Target, a VRR-NUC domain-containing protein from the Parcubacteria group: MPIPRIKTTKAIVPSEDNECMALANYLRLKGLRFSHIAQETPAGSYQFGVWKPAYKTLKRNKEMGVNQGVPDYIVMIERKGTEKAGPRNNILLFIEMKRELGGKVSTEQSEWINALNKVFGVVAVVCCGFEEAKNFIDAYVK

Starting antibody Fv, numbered sequentially along each chain: VH: QVQLQQSGDDLVKPGASVKLSCKASGYTFKYSDMDWIKQRPGQGLEWIGRIKQHAGIIYYNEIFKGKATLTVDISSSTAYIQLSSLSSEDSAVYFCARFILLDLALDYWGQGTSVTVSS VL: DIQMTQSPASLSASVGETVTITCRTSGDVSRDVAWYQQKQGKSPQLLVYNADDLRDGVPSRFSGSGSVTQYTLKISSLQPEDFGNYYCQHNYNNPLTFGGGTKVEIK

Here is the predicted structure of the unmutated complex.
Amino acid sequence: MPIPRIKTTKAIVPSEDNECMALANYLRLKGLRFSHIAQETPAGSYQFGVWKPAYKTLKRNKEMGVNQGVPDYIVMIERKGTEKAGPRNNILLFIEMKRELGGKVSTEQSEWINALNKVFGVVAVVCCGFEEAKNFIDAYVK
Amino acid sequence: QVQLQQSGDDLVKPGASVKLSCKASGYTFKYSDMDWIKQRPGQGLEWIGRIKQHAGIIYYNEIFKGKATLTVDISSSTAYIQLSSLSSEDSAVYFCARFILLDLALDYWGQGTSVTVSS
Amino acid sequence: DIQMTQSPASLSASVGETVTITCRTSGDVSRDVAWYQQKQGKSPQLLVYNADDLRDGVPSRFSGSGSVTQYTLKISSLQPEDFGNYYCQHNYNNPLTFGGGTKVEIK
Repeated sequence: MPIPRIKTTKAIVPSEDNECMALANYLRLKGLRFSHIAQETPAGSYQFGVWKPAYKTLKRNKEMGVNQGVPDYIVMIERKGTEKAGPRNNILLFIEMKRELGGKVSTEQSEWINALNKVFGVVAVVCCGFEEAKNFIDAYVK
Repeated sequence: QVQLQQSGDDLVKPGASVKLSCKASGYTFKYSDMDWIKQRPGQGLEWIGRIKQHAGIIYYNEIFKGKATLTVDISSSTAYIQLSSLSSEDSAVYFCARFILLDLALDYWGQGTSVTVSS
Repeated sequence: DIQMTQSPASLSASVGETVTITCRTSGDVSRDVAWYQQKQGKSPQLLVYNADDLRDGVPSRFSGSGSVTQYTLKISSLQPEDFGNYYCQHNYNNPLTFGGGTKVEIK
């Protein structure tokens, strides 16, 4: 007796973390210099059935100058194969990753993106899902 | 292949406004910049400004501030220039050109739109 | 504003000759210089960018050179299709400016 195969017809919207993992894999495949700009968002713990945030870590991060709204990714587009490339030939990309659906851009994120886009040689964008981020990267890779 | 198709030539009266279009195809319009360039009859090239489509940031040559207004419609892959308070000095060919940040150059140009201002 | 002084304003040459066009800039433009060709009644076409990088599809008889404030376009072994106007441009800062142009004519 064959086991019934469950067929799902509903689209699955990947989490932001899954979209970022797909982007990181793509950036590695393309051989690009990049990093996720991790801001340690402290986890809490359940104590006696109550969620307890890590307030000491939050305070320390603020005192060290961790600010909200910095884009998730920094990517360097280097002009390869020329010794004569000036410093203005390299491009710095910033990517704020969101889920394909339901992602929101905070005021802090919008302010960072607008400021970054005024820097020569910098392009900062919001990408909703990996496919949008891939298309963005592809516009700057020759 | 990359194409920039500009709107048809215009004959306009002094004091009027005109809006010229530049429709892009063959590349991802949102992630590039568009420049506009003026050329008066028998003369050289003059840079008007640049719009960064993805950010909506506009850089104008100071002498065209108040004369030119650059806009884009991402959904139609179209860039626009509006020229206001037209005078004879505005009679020229107007080009759109794609700016490529990696090359620091205008690698594709539209065919140009001639604007003639006559009384 | 950075001025681009292009010379000569015109020149006459025969097919097969080598010609040189020069742009001097009023300030250092860090090799952010492009060269364009414009034939009569046509739009400009990019030849050279970053001072000495040849655009794909442009014949190798075209070459660019220069640094700081002096930049040169060289056309070796002129062909009939090379006659027209040539412009340099800096892309260093606002406003971007073009040279005054060089008309290359048949002798």

Every structure and binding effect described here is computed, not measured.

## Step 1

Problem: VH H54L, VL Y49D and VL D52Y come together. VH His54 hydrogen-bonds to target Asn117 and contacts Val123 and Val125. VL Tyr49 touches target Arg79, and VL Asp52 pairs with target Lys84. Verdict on the trio?

Solution: Detrimental, by prediction. No reliable binding pose emerges, and no single substitution can be blamed.

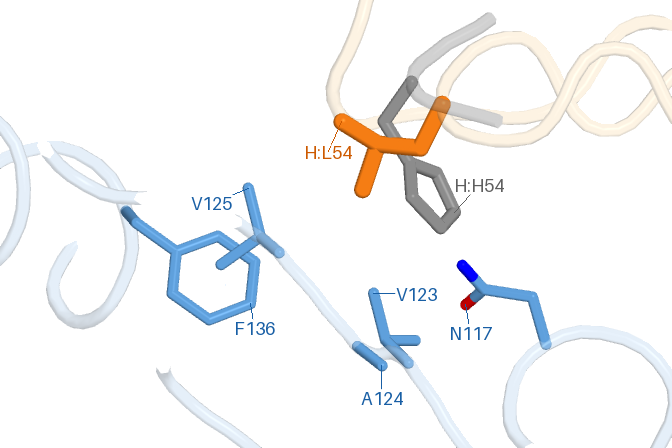
VH H54L near target Asn117 and Val125, with the old side chain gray, the new one orange and target residues blue. The close-ups each come from a single predicted structure, whose polar contacts are dashed; the text follows the consensus of the predictions, so the two can differ.

## Step 2

Problem: VH H54R alone replaces the histidine bonded to target Asn117. Would this variant bind more weakly than the starting design, or more strongly?

Solution: More weakly, the prediction says. The pose is again uncertain, so contacts cannot explain why.

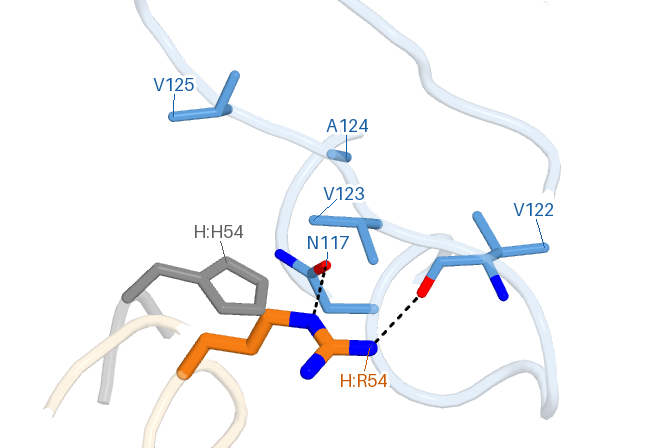
VH H54R near target Asn117, Val123 and Val125.

## Step 3

Problem: VL Arg31 lies against target Lys84, another positive charge. After VL R31Y, does the antibody bind more or less avidly?

Solution: Apparently neither; predicted binding looks unchanged, and the starting design stays. Tyrosine only grazes target Lys84 and Ala85. Salt bridges lost elsewhere, to target Arg79 and Arg88, may offset any relief from repulsion.

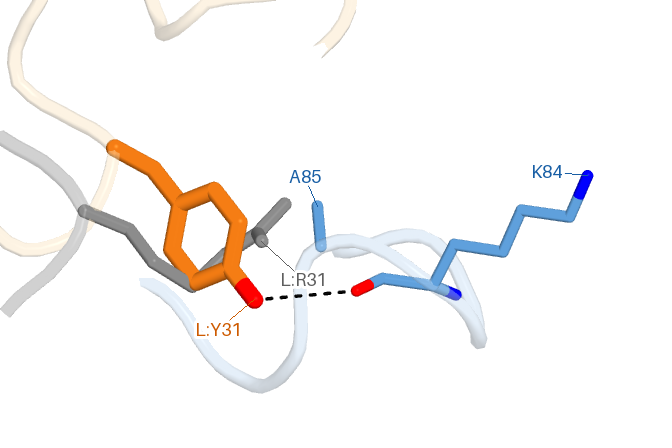
VL R31Y near target Lys84 and Ala85.

## Step 4

Problem: VH Tyr31 contacts target Val125, Asn135 and Phe136, and its backbone hydrogen-bonds to Tyr140. Is binding gained or reduced with VH Y31F?

Solution: Neither, as modelled, so tyrosine stays. Phenylalanine meets target Val125, Cys127, Glu132 and Phe136. VH Lys30 gains a salt bridge to target Glu132 while VL loses bridges to Lys84 and Arg88, perhaps an even trade.

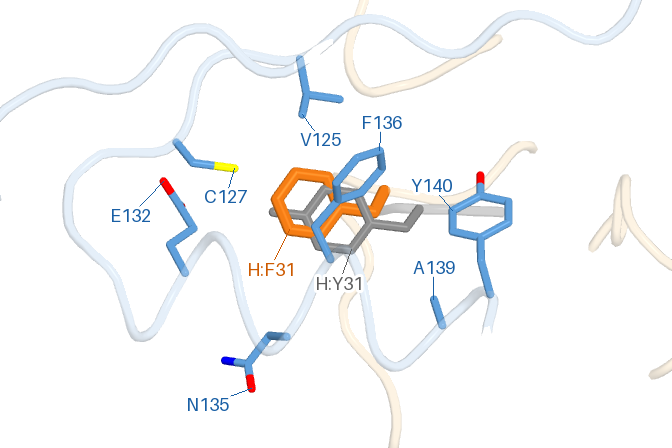
VH Y31F near target Val125, Glu132 and Phe136.

## Step 5

Problem: VH L102Y accompanies VL D52V and VL D53T. VH Leu102 touches target Ile91 and Lys142, while the aspartates pair with target Lys84 and Arg79, respectively. Is binding impaired?

Solution: Not at all; predicted binding is enhanced, and all three enter the best design so far. VH Tyr102 keeps leucine's contacts, reaches target Ile77 and Arg79, and adds hydrogen bonds to Arg79 and the Lys80 backbone. VL Val52 only brushes target Lys84, and VL Thr53 has no lasting contact. The larger aromatic side chain plausibly outweighs the lost salt bridges, though its effect is not isolated.

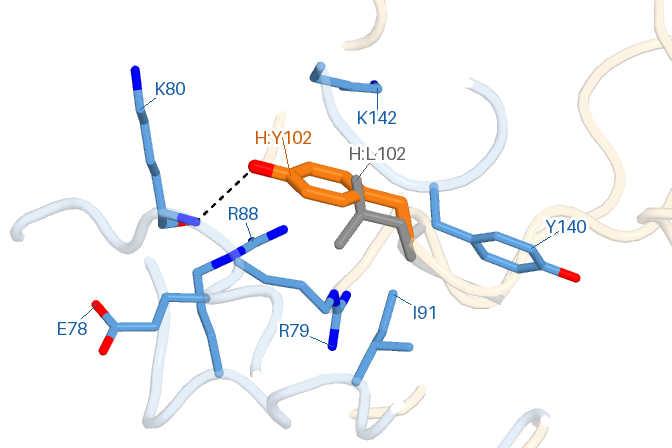
VH L102Y near target Arg79, Ile91 and Lys142.

## Step 6

Problem: VH Ile58 makes no lasting target contact, and VL Arg31 now skims target Ala85 and Gly86. Verdict on VH I58A with VL R31Y?

Solution: Predicted to be beneficial, and both carry forward. VL Tyr31 rests against target Ala85, Gly86 and Arg88. VH Ala58 stays out of contact, but nearby VH Lys52 and His54 gain hydrogen bonds to the target backbone. Since R31Y was neutral earlier, the gain may reflect its changed surroundings, I58A, or both.

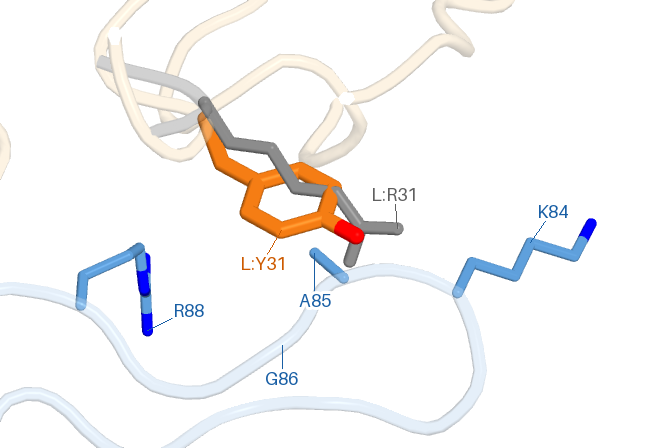
VL R31Y near target Ala85, Gly86 and Arg88, with the old binder overlaid on the new pose.

## Step 7

Problem: VH Y31H joins VL S30G and VL V52D. VH Tyr31 contacts target Asn135, Phe136 and Ala139, VL Ser30 grazes target Pro87 and Arg88, and VL Val52 touches target Lys84. Would binding be weaker or stronger than in the best design so far?

Solution: Probably neither; the predictions are roughly equal, and none is kept. VH His31 preserves tyrosine's contacts. VL Asp52 regains its salt bridge, but VL Tyr31 loses target Ala85 and Gly86, possibly cancelling that gain.

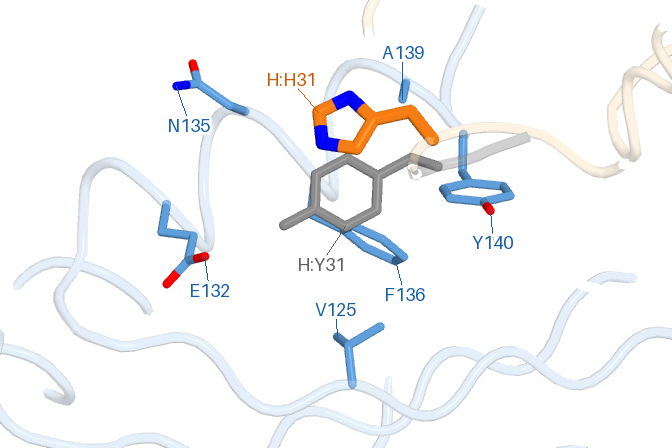
VH Y31H near target Asn135, Phe136 and Ala139.

## Step 8

Problem: VH His54 now hydrogen-bonds to target Asn117 and the Ala124 backbone, and touches Val125. After VH H54R, does the antibody bind more or less avidly?

Solution: Less avidly, the model suggests. Arginine still touches target Val125, bonds to the Val126 backbone and pairs with Glu132. These new links apparently cannot replace the hydrogen bonds of the compact histidine.

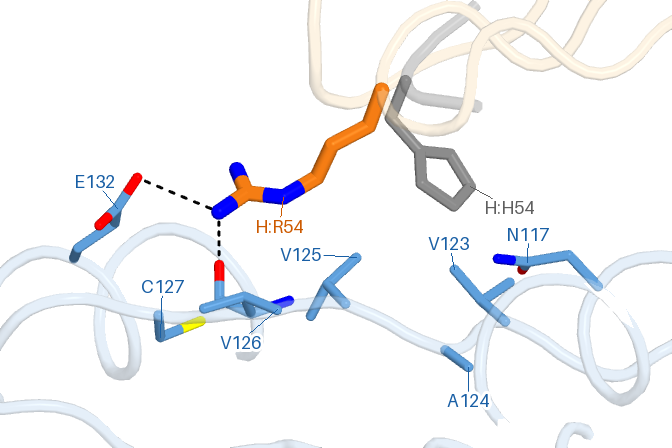
VH H54R near target Asn117, Val126 and Glu132.

## Step 9

Problem: VH Lys52 hydrogen-bonds to the target backbone at Asn117 and Val122, VH Leu101 contacts target Ile91 and Tyr140, and VL Asp32 pairs with target Arg79. Is binding gained or reduced with VH K52N, VH L101E and VL D32H?

Solution: Greatly reduced, by prediction, with no dependable pose. Shortening the lysine, placing a charge against hydrophobic residues and removing a salt-bridge partner could each contribute.

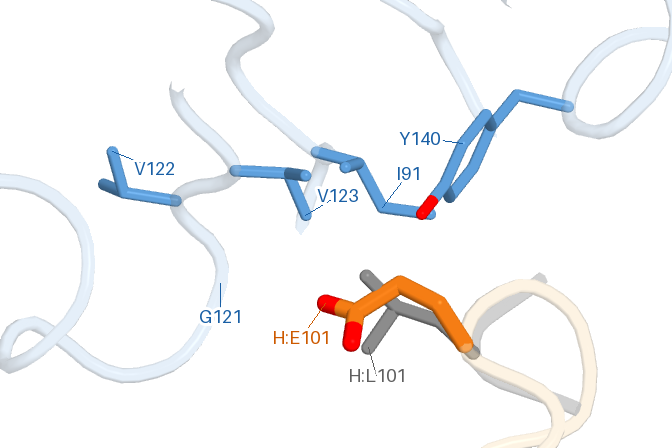
VH L101E near target Ile91 and Tyr140.

## Step 10

Problem: VH Tyr31 lies along the target helix at Asn135, Phe136 and Ala139, while VH His54 bonds to target Asn117 and Ala124. Is binding impaired by VH Y31H with VH H54R?

Solution: Yes, predicted binding is severely impaired. Arginine repeats its step 8 contacts, while VH His31 loses target Phe136 and the hydrogen bond to Tyr140. The drop exceeds that of H54R alone, suggesting that the smaller ring becomes costly once VH His54 is gone.

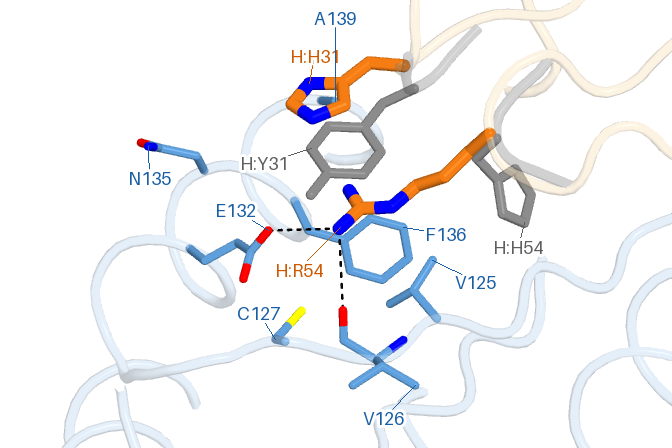
VH Y31H and H54R near target Val125, Glu132 and Phe136.

## Step 11

Problem: VH Asp103 forms a salt bridge with target Lys142. Verdict on VH D103E?

Solution: Detrimental, as computed. Glutamate keeps the charge but holds no stable target contact. Its extra methylene probably puts the carboxylate out of position.

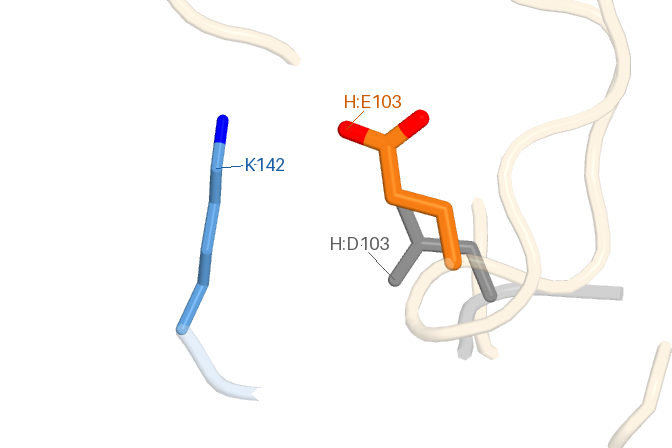
VH D103E near target Lys142.

## Step 12

Problem: VH Tyr31 contacts target Asn135, Phe136 and Ala139, and VL Val52 touches target Lys84. Would VH Y31H with VL V52D bind more weakly than the best design so far, or more strongly?

Solution: Probably neither; modelled binding is about equal, and the pair is set aside. Histidine keeps those helix contacts, though not the bond to target Tyr140, and aspartate merely brushes target Thr82 and Lys84. Histidine seems an adequate stand-in while VH His54 remains.

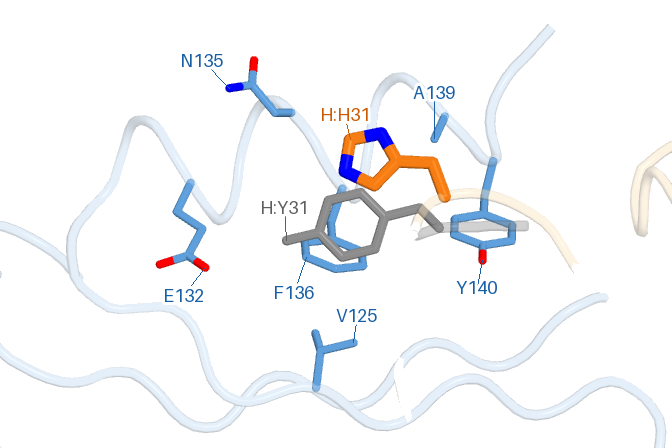
VH Y31H near target Asn135, Phe136 and Tyr140.

## Step 13

Problem: VH Leu104 sits against target Arg79 and Phe120. After VH L104V, does the antibody bind more or less avidly?

Solution: More avidly, the prediction suggests, making this the best design so far. Valine only grazes target Arg79, while VL Asn91 gains contact with target Phe120. The smaller side chain may let VL settle closer, although the contacts explain this only partly.

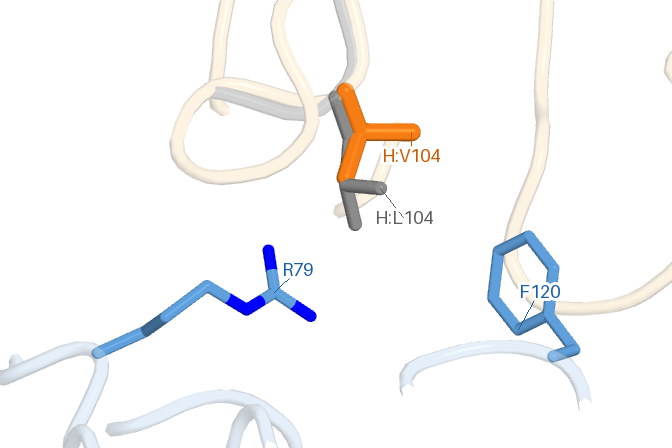
VH L104V near target Arg79 and Phe120.

## Step 14

Problem: VH Tyr31 still contacts target Asn135, Phe136 and Ala139. VH His54 bonds to target Asn117 and Ala124 and touches Val125 and Phe136. Is binding gained or reduced with VH Y31H and VH H54R in this background?

Solution: Sharply reduced, as modelled. VH His31 retains only target Asn135, and VH Arg54 only target Val125. Losing both hydrogen bonds and helix packing probably accounts for the fall.

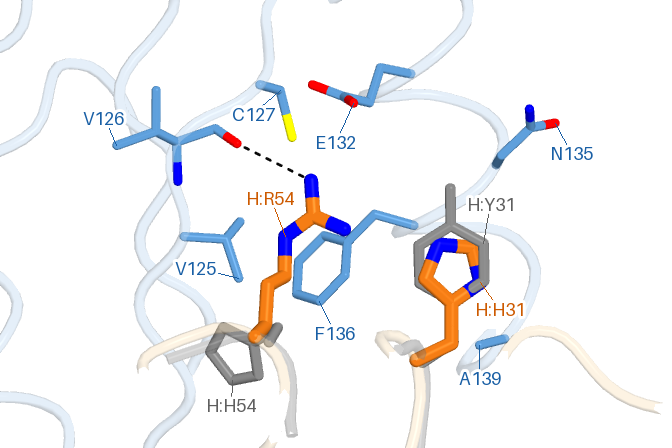
VH Y31H and H54R near target Val125, Asn135 and Phe136.

## Step 15

Problem: VH Y31H and H54R again replace the residues holding the target's Asn135 helix and Asn117. VH G56A additionally changes a glycine with no lasting target contact. Is binding impaired?

Solution: Yes, heavily, by prediction. VH Arg54 touches target Val125 and Phe136 without histidine's hydrogen bonds, and VH His31 keeps only target Asn135. VH Ala56 remains off the target and apparently offers no rescue.

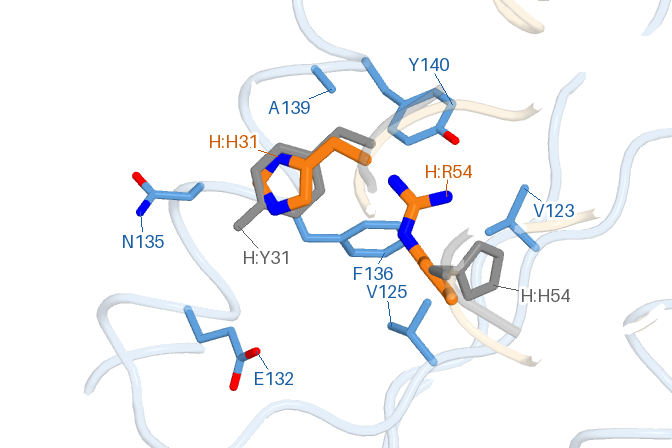
VH Y31H and H54R near target Val125, Phe136 and Ala139.

## What this target wants

The best design overall is predicted to bind far better than the start, with moderate confidence in its interface. It carries VH I58A, L102Y and L104V, and VL R31Y, D52V and D53T.

Final sequence: VH: QVQLQQSGDDLVKPGASVKLSCKASGYTFKYSDMDWIKQRPGQGLEWIGRIKQHAGIAYYNEIFKGKATLTVDISSSTAYIQLSSLSSEDSAVYFCARFILYDVALDYWGQGTSVTVSS VL: DIQMTQSPASLSASVGETVTITCRTSGDVSYDVAWYQQKQGKSPQLLVYNAVTLRDGVPSRFSGSGSVTQYTLKISSLQPEDFGNYYCQHNYNNPLTFGGGTKVEIK

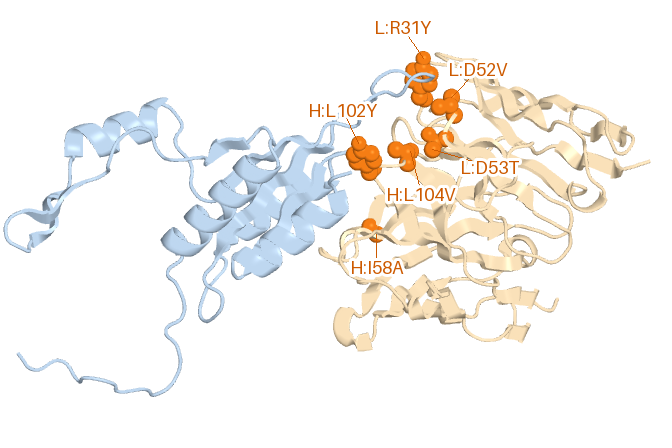
The final complex, with the target pale blue, the binder pale orange and side chains that differ from the start as orange spheres.

The predictions favor histidine at VH 54, hydrogen-bonded to target Asn117 and the Ala124 backbone, with VH Lys52 also engaging the target backbone. VH 31 suits an aromatic ring against the helix around target Phe136.

In CDR-H3, they favor hydrophobic VH Leu101 and aromatic VH Tyr102 around target Ile91, the short acid VH Asp103 facing target Lys142, and valine over leucine at VH 104. The preferred design also lays VL Tyr31 along the target loop from Ala85 to Arg88 and pairs VL Asp32 with target Arg79, while the acids at VL 52 and 53 appear dispensable. Support for VH Lys52, Leu101 and Tyr102, and for these VL choices, comes from grouped substitutions and is less certain.

The predictions argue against arginine at VH 54, especially with histidine at VH 31, and against lengthening VH Asp103. They also disfavor the combinations in steps 1 and 9, which each replace several interface residues at once.